The target is a putative inosine monophosphate dehydrogenase-related protein of the CBS domain family, from Flavobacteriia.

Target sequence: MGIKNFMGKRETAANVPQKFQVKDFMTRKLITFSPDQGITEVMDILLKQRITGGPVVDANNQLVGIISDTDLMHVIGESRYHNMPVGNRLVSDYMSLQPATIDEEADIFDAAARFLKTGHRRFPVTSEGKLIGQISRMDVIIAATKLKGDQWR

Starting minibinder: FRVNARTPEERERKEARARELFAQMREVGEEFFRIFADYQRAARQAGGRRRRELMQELLDEMIAHLDEMNRLDEQLDVLAGKAGMIVW

Predicted starting complex, target first:
């Protein structure tokens, strides 16, 4: 919280640190999937929305996985190889378990370092296991640009 | 990572290009970590104009490296047939 001067301008006091937490910069609106969802519906959503995947949440909004086009390629290979229909396959059959996440109170620059270390372009953001958003490299760039425009501290 | 290719020759060319891009991304990431370490060190020091100016320069460099990583990712997306998609 800043201290206002007589001109109404919010000052960053030299002794008050500015928050750099993921929750302050993350994207809150997400396309999500459920474990019980059929993979053909998911394929249609990925194509229509031009995304390669997304988080899987249960009925309690707990993050339980990530489904991706890579996961879905396994289904296509199995269908063609075994001549089996894909209509009975569920997200839970193919999703990645134990997804890498970032906590809402994590430092955005540590998140940036983690993108570069792991090659991930985005992470689900969680609070006590519940999905609350996502953070991407672009979100960090926007945050860093805002900090540059505001005086440090 | 998978390239989008119709023929073995196209796949070989695109895979070679992808390897070049991954090498560039590795270099960008390594430099980012050096700059980030300098940023963290400066952040622990006592405040003042010189410190703020240094941190602004380091932020500029960090932003530039993140932007370069995005540009390299976009080139990978073209090779994979995913141009313009949101990648998870």
């Amino acid at each position: 919280m800043g201290i206002k001067n007589f001109m109404g301008k919010r000052e960053t006091a030299a002794n008050v640190p500015q928050k750099f937490q993921v929750k302050d910069f993350m994207t809150r609106k997400l396309i999500t999937f459920s474990p019980d969802q059929g993979i053909t519906e998911v394929m249609d959503i990925l194509l229509k929305q031009r995304i390669t995947g997304g988080p899987v949440v249960d009925a309690n909004n707990q993050l339980v996985g990530i489904i991706s086009d890579t996961d879905l390629m396994h289904v296509i290979g199995e269908s063609r190889y075994h001549n089996m229909p894909v209509g009975n396959r569920l997200v839970s059959d193919y999703m990645s378990l134990q997804p890498a996440t970032i906590d809402e109170e994590a430092d955005i620059f540590d998140a940036a370092a983690r993108f570069l270390k792991t090659g991930h372009r985005r992470f689900p953001v969680t609070s006590e296991g519940k999905l609350i958003g996502q953070i991407s490299r672009m979100d960090v760039i926007i945050a860093a640009t805002k900090l540059k425009g505001d005086q440090w501290r | 990572f998978r390239v989008n290719a119709r023929t073995p020759e196209e796949r070989e060319r695109k895979e070679a290009r992808a390897r070049e891009l991954f090498a560039q991304m590795r270099e960008v990431g390594e430099e980012f970590f050096r700059i980030f370490a300098d940023y963290q060190r400066a952040a622990r020091q006592a405040g003042g104009r010189r410190r703020r100016e240094l941190m602004q320069e380091l932020l500029d460099e960090m932003i530039a490296h993140l932007d370069e990583m995005n540009r390299l990712d976009e080139q990978l997306d073209v090779l994979a047939g995913k141009a313009g998609m949101i990648v998870w």

All structures and binding changes described here are a computer model's predictions, not experimental observations.

The first step makes the replacements M69W/N70Y/D73Q in the starting design, which is the template until something improves on it. In the binder's second helix, M69 lies against target L116 and R137, N70 hydrogen-bonds to R137, and D73 forms salt bridges with R121 and R137. Predicted affinity turns out far lower, and the model cannot place the binder reliably. Added bulk and the lost negative charge are both plausible causes.

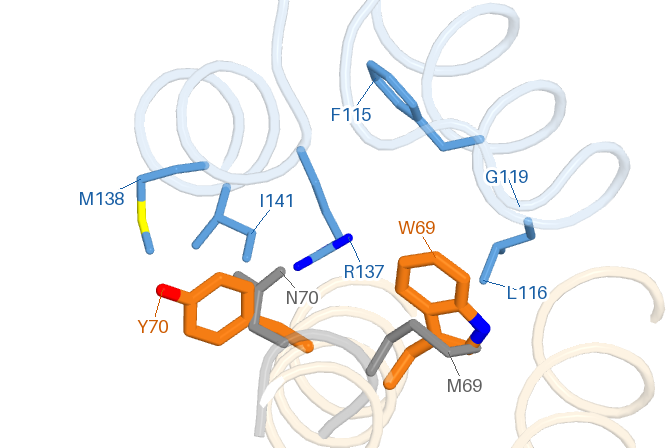
M69W and N70Y near target L116 and R137, with old side chains gray, new ones orange and target residues blue. Only one of the repeated predictions is pictured each time, with dashes for its possible hydrogen bonds; a bond that most other predictions lack is treated as absent in the text.

A83P/M85Y changes the binder's C-terminal tail, where the A83 backbone hydrogen-bonds to target R50 and M85 rests on R50, I51 and T52. The takeaway is that predicted binding holds steady, so the template stays. Both new residues keep these contacts, suggesting that the tail has room for rings here.

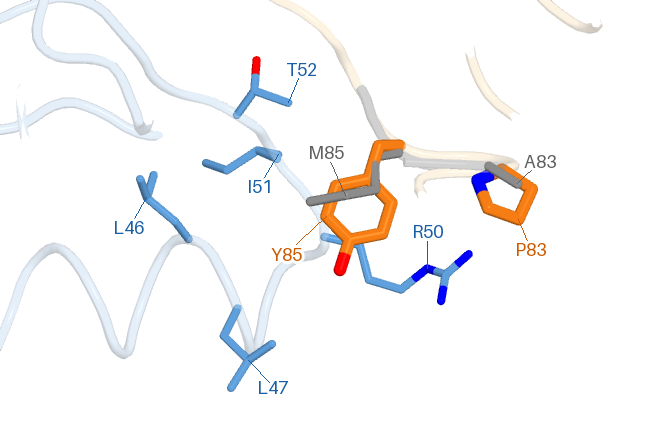
M85Y and A83P beside target R50, I51 and T52.

G84Y/W88Q also alters the tail. G84 only grazes target R50, whereas W88 hydrogen-bonds to T52 and G53 and nestles among G54, P55, R122, P124 and Q134. This binder is expected to engage the target far less tightly than the template. No dependable structure emerges, but glutamine probably cannot fill the tryptophan's site, and tyrosine may restrict a backbone that glycine left flexible.

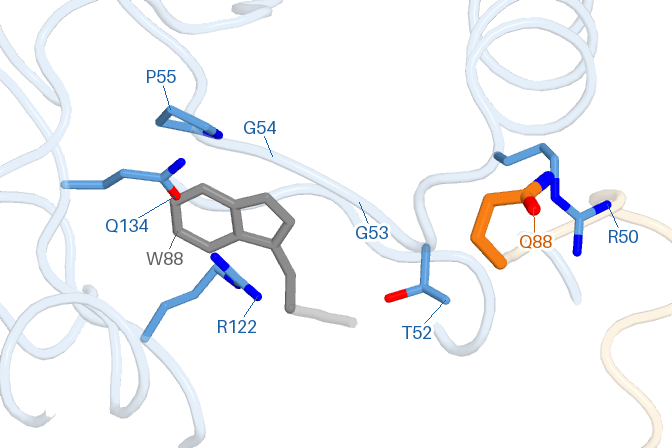
W88Q laid onto the earlier pose, near target G53, P55 and R122.

D67V/W88K replaces the same tryptophan, along with a second-helix aspartate that brushes target I141. Computed affinity comes out far lower. V67 settles against I141, while K88 leaves the tryptophan's site to reach target S136 and form a salt bridge with D139. Both steps that remove W88 fare badly, which suggests that its broad ring is an anchor.

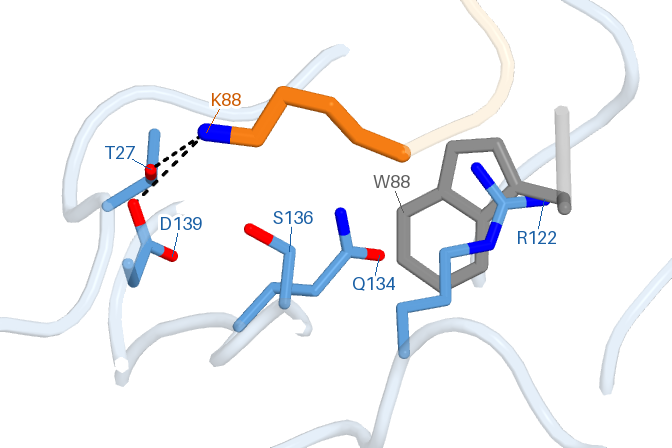
W88K near target R122, S136 and D139, with the old binder laid onto the new pose.

In F36L/G84A, the first-helix F36 starts out against target F109, D110 and A113, and G84 at the edge of R50. The upshot is that modelled binding holds steady, and the template stays. L36 retains only F109, and A84 still skims R50. The full ring at position 36 appears dispensable.

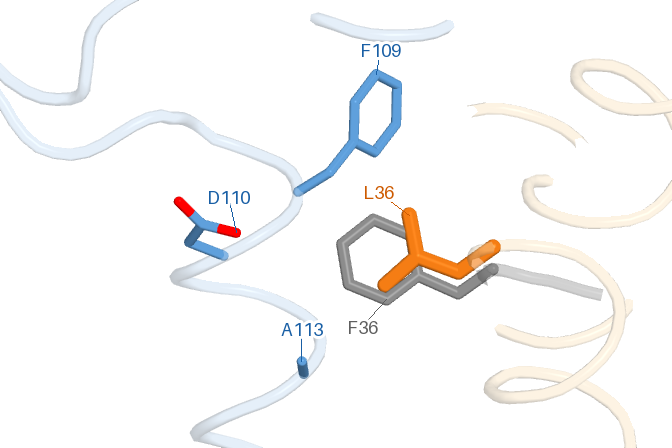
F36L near target F109, D110 and A113.

R2F/M55E/Q56N involves residues with little hold on the target. R2, near the N-terminus, and second-helix M55 have no lasting contacts, and Q56 just reaches target K148 and W152. The binder bearing these replacements is predicted to engage more tightly, and it becomes the template. N56 hydrogen-bonds to target Q151, E55 brushes F109, and F2 finds no stable partner. Binder L58 now meets F109, and M62 meets I108 and A112, while F32 and F36 lose contacts. A better seating of the second helix may explain the gain, but no single replacement can be credited.

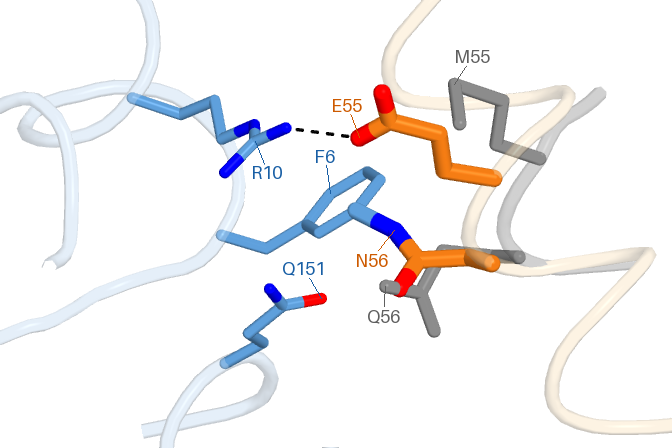
Q56N and M55E near target F6, R10 and Q151, with the old binder laid onto the new pose.

F32A/D73E shrinks a first-helix ring that touches target L116 and lengthens the acid paired with R121 and R137. Predicted affinity turns out lower. E73 keeps the salt bridges and A32 still reaches L116, but binder F33 loses touch with it. Thinner hydrophobic cover over L116 is a possible cause, as is a poorer fit of the longer acid.

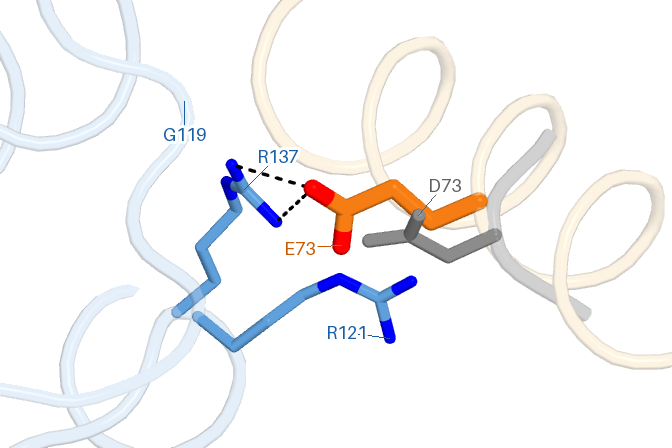
D73E beside target G119, R121 and R137.

L66F/M85R replaces a second-helix leucine seated among target L116, R137, V140 and I141, and the tail methionine lying along R50 to T52. The takeaway here is that predicted binding deteriorates. F66 additionally reaches A112 and F115, and R85 gains a salt bridge with target D69 and a hydrogen bond to the I51 backbone. However, binder F33 loses L116 and M62 loses I108, so the larger ring may displace its neighbours.

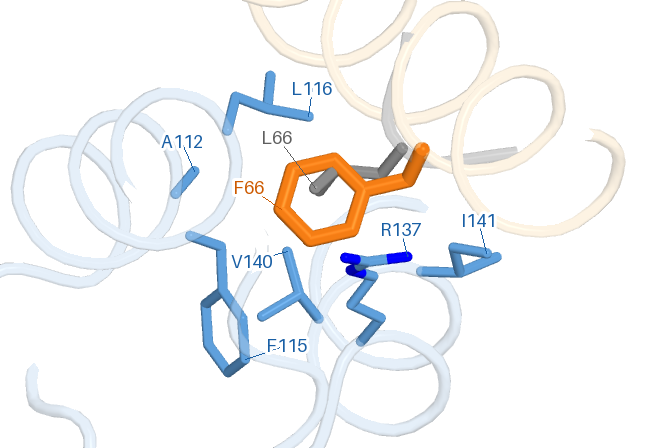
L66F among target A112, F115, L116, R137, V140 and I141.

F33L/E55M/N70D changes a first-helix ring lying across target A113, L116 and K117, the glutamate bordering F109, and the asparagine bonded to R137. The resulting binder is computed to engage far less tightly than the template. L33 misses L116, M55 has no lasting contact, and D70 forms a salt bridge with R137. The contacts that binder L58 and M62 gained with R2F/M55E/Q56N disappear, suggesting that the second helix loses its improved seating.

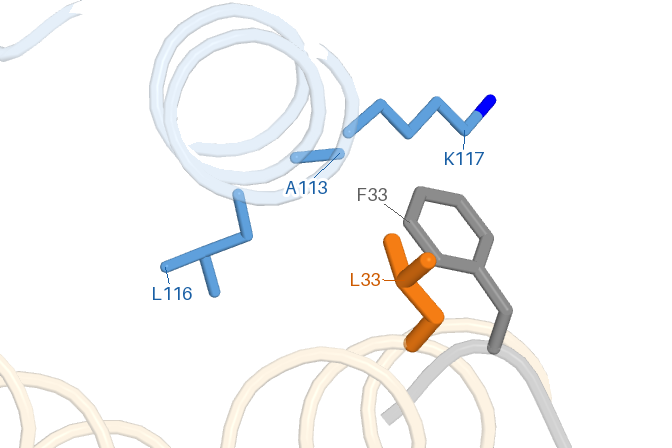
F33L near target A113, L116 and K117.

H65R/L66V alters neighbours that both touch target L116, with L66 also contacting R137, V140 and I141. Modelled affinity proves far lower. R65 finds no stable partner, V66 retains only R137 and I141, and binder L58, L59 and M62 lose contacts too. Valine is probably too short for this hydrophobic patch and suits a helix less well, though the arginine may share the blame.

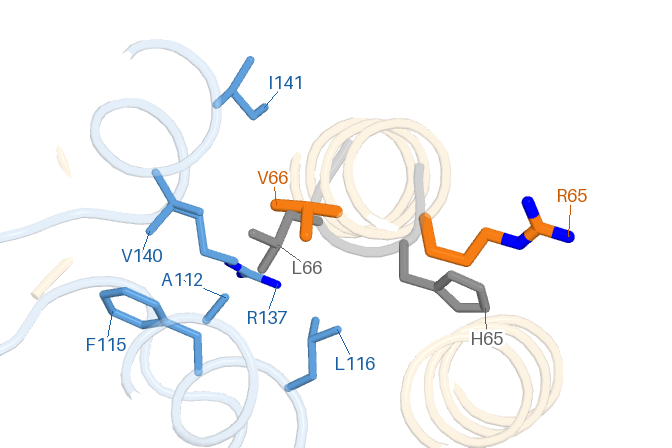
L66V and H65R near target L116, R137, V140 and I141.

R49K/N56Q swaps a second-helix arginine that has no regular target contact and reverts the asparagine bonded to target Q151. In short, predicted binding holds steady, and the template is kept. K49 stays clear of the target, while Q56 hydrogen-bonds to Q151 and W152. Either amide seems to serve, so Q56N alone is unlikely to explain the earlier gain.

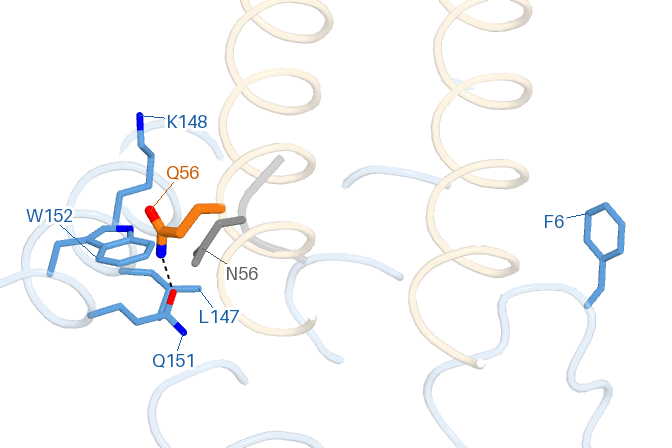
N56Q near target K148, Q151 and W152.

H65F/N70D/I86T replaces the histidine on target L116, the asparagine on R137, and a tail isoleucine that touches I51 and R122 and pairs its backbone with R50 and T52. This binder is expected to hold the target less tightly than the template. The new residues keep those partners, and D70 makes a salt bridge with R137. Binder F33 loses L116 and M85 loses I51, but the contacts offer no clear explanation.

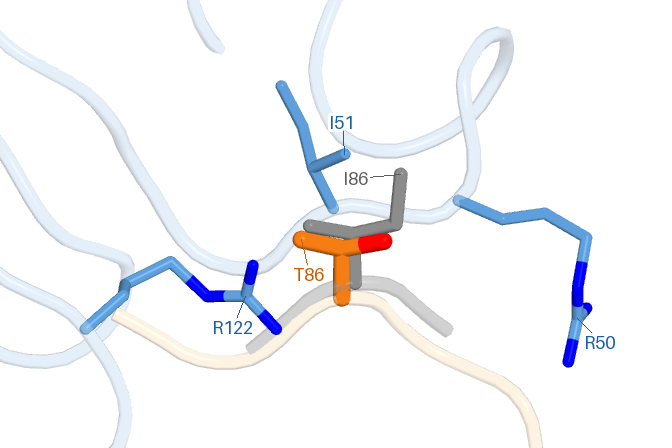
I86T beside target R50, I51 and R122.

In F33W/M69R/N70D, the outgoing F33 covers target A113, L116 and K117, M69 touches L116 and R137, and N70 bonds to R137. Predicted affinity ends up lower. W33 and R69 both miss L116, and R69 hydrogen-bonds to the backbone of target F115 and T118 while bringing its positive charge close to R137. D70 again pairs with R137. Every design carrying N70D fares worse, perhaps because burying a charge costs more than the salt bridge returns, but it is never tried alone.

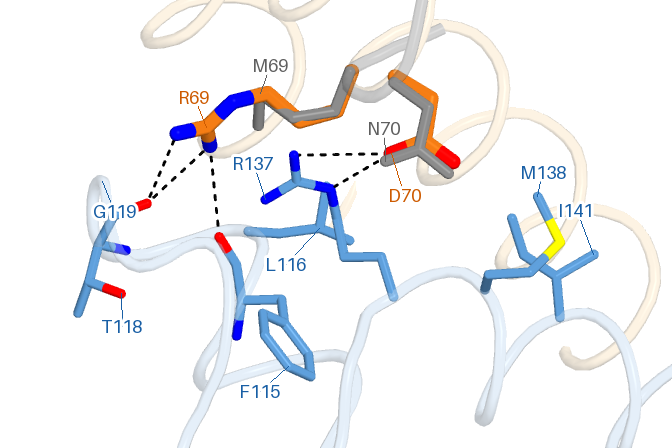
M69R and N70D near target F115, T118 and R137.

R52M/L59Y/I86G changes a second-helix arginine with no persistent contact, a leucine enclosed by target F109, A144, L147 and K148, and the tail isoleucine paired with R50 and T52. The takeaway is that computed binding deteriorates sharply. With no trustworthy placement of the binder, the cause is uncertain. Tyrosine may overfill the leucine's site, and glycine may loosen the tail.

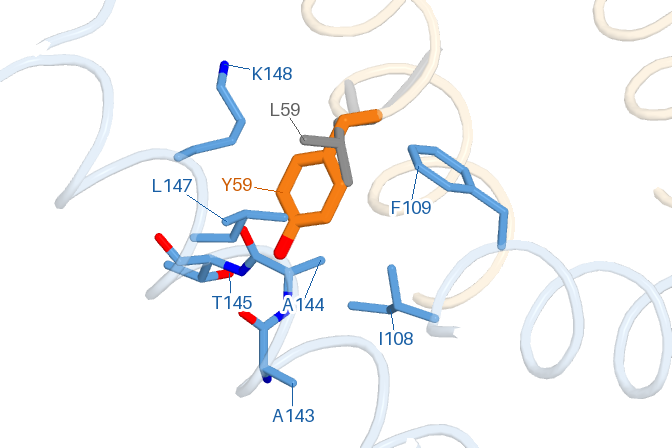
L59Y laid onto the earlier pose, among target F109, A144, L147 and K148.

F33Y/L76A adds a hydroxyl to the ring on target A113, L116 and K117 and trims a second-helix leucine that grazes R121. The binder is predicted to engage about as tightly as the template, which stays. Neither new residue keeps a lasting contact, but binder F32 and F36 pick up A113, and F36 also F109. The neighbouring rings seem to compensate, so F33 may not be essential.

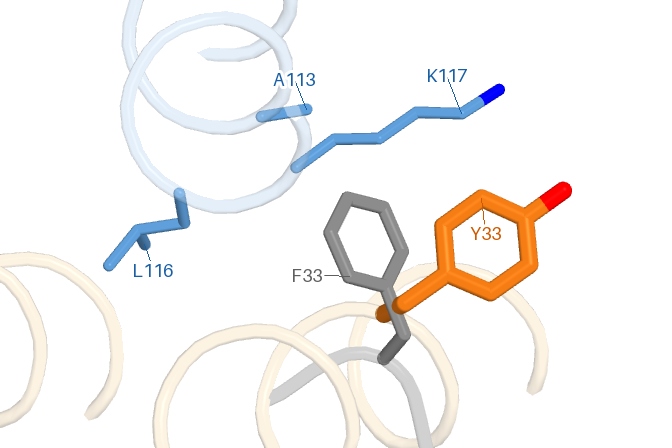
F33Y near target A113, L116 and K117.

M25K/M85Y replaces a first-helix methionine at the fringe of target R137 and the tail methionine along R50, I51 and T52. Predicted affinity turns out higher, and this design becomes the template. K25 hydrogen-bonds to the backbone of target G119 despite the nearby positive charges of R121 and R137, and Y85 keeps the methionine's partners. Binder F2 now reaches target T70 and M73, and L58 shifts from F109 to M7. Since M85Y made little difference alongside A83P, K25 may be the contributor, though neither is tested alone.

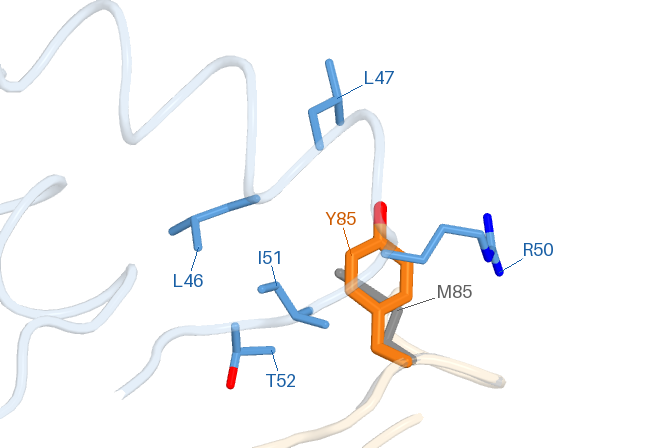
M85Y beside target R50, I51 and T52.

F2L/L66F shrinks the ring now resting on target T70, M73 and H74 and enlarges the leucine among L116, R137, V140 and I141. The upshot is that predicted binding deteriorates. L2 retains only M73, and F66 again extends to A112 and F115, while binder K25 and M69 lose packing against G119. Both designs with F66 fare worse, consistent with crowding, although the smaller residue at position 2 may also matter.

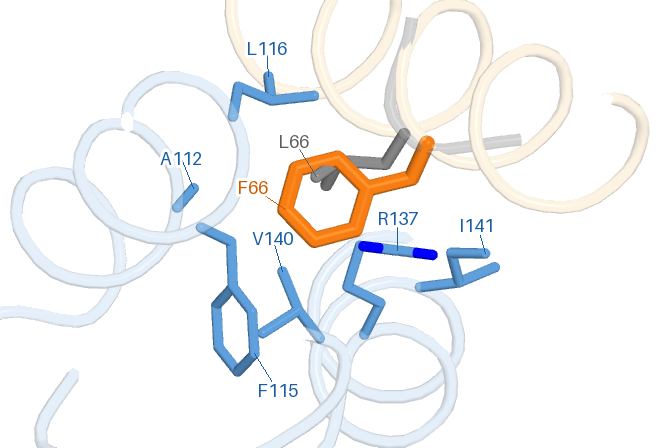
L66F among target A112, F115, L116, R137, V140 and I141.

The best design overall carries R2F/M25K/M55E/Q56N/M85Y and is predicted to bind far better than the start.

Final sequence: FFVNARTPEERERKEARARELFAQKREVGEEFFRIFADYQRAARQAGGRRRRELENELLDEMIAHLDEMNRLDEQLDVLAGKAGYIVW

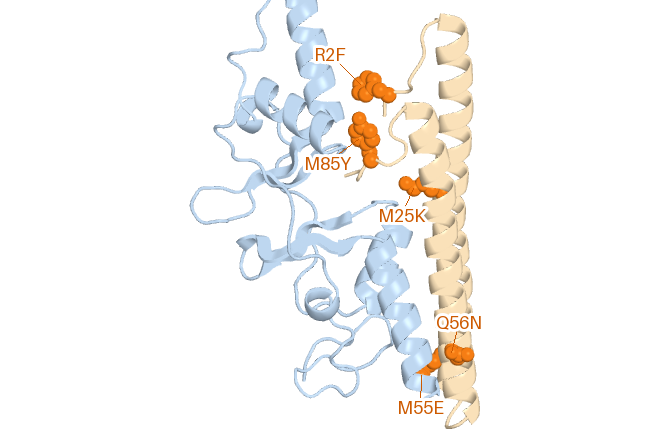
The final complex, with the target pale blue, the binder pale orange and side chains that differ from the start as orange spheres.

The predictions favor a binder that combines a hydrophobic helical face with an anchored tail. On the second helix, they favor medium-sized nonpolar side chains: L59, M62, I63, L66 and M69 cover the target surface around F109, A112, L116, I141 and A144. Neutral N70 suits target R137, acidic D73 and D77 complement the R121 and R137 patch, and D60 pairs with K148. The first helix adds aromatic cover near L116, with some latitude at positions 33 and 36, and K25 reaches the G119 backbone. A ring at binder position 2 can rest on target T70, M73 and H74. In the tail, the predictions favor methionine or tyrosine at 85, isoleucine at 86 with its backbone paired to target R50 and T52, and tryptophan at 88 against G53 to P55.

Judging from combined replacements, the changes to avoid are removing W88, enlarging L59, making L66 larger or smaller, and putting charge or bulky rings at binder positions 69 and 70. An extra salt bridge or a wider set of contacts is not by itself a sign of better predicted binding.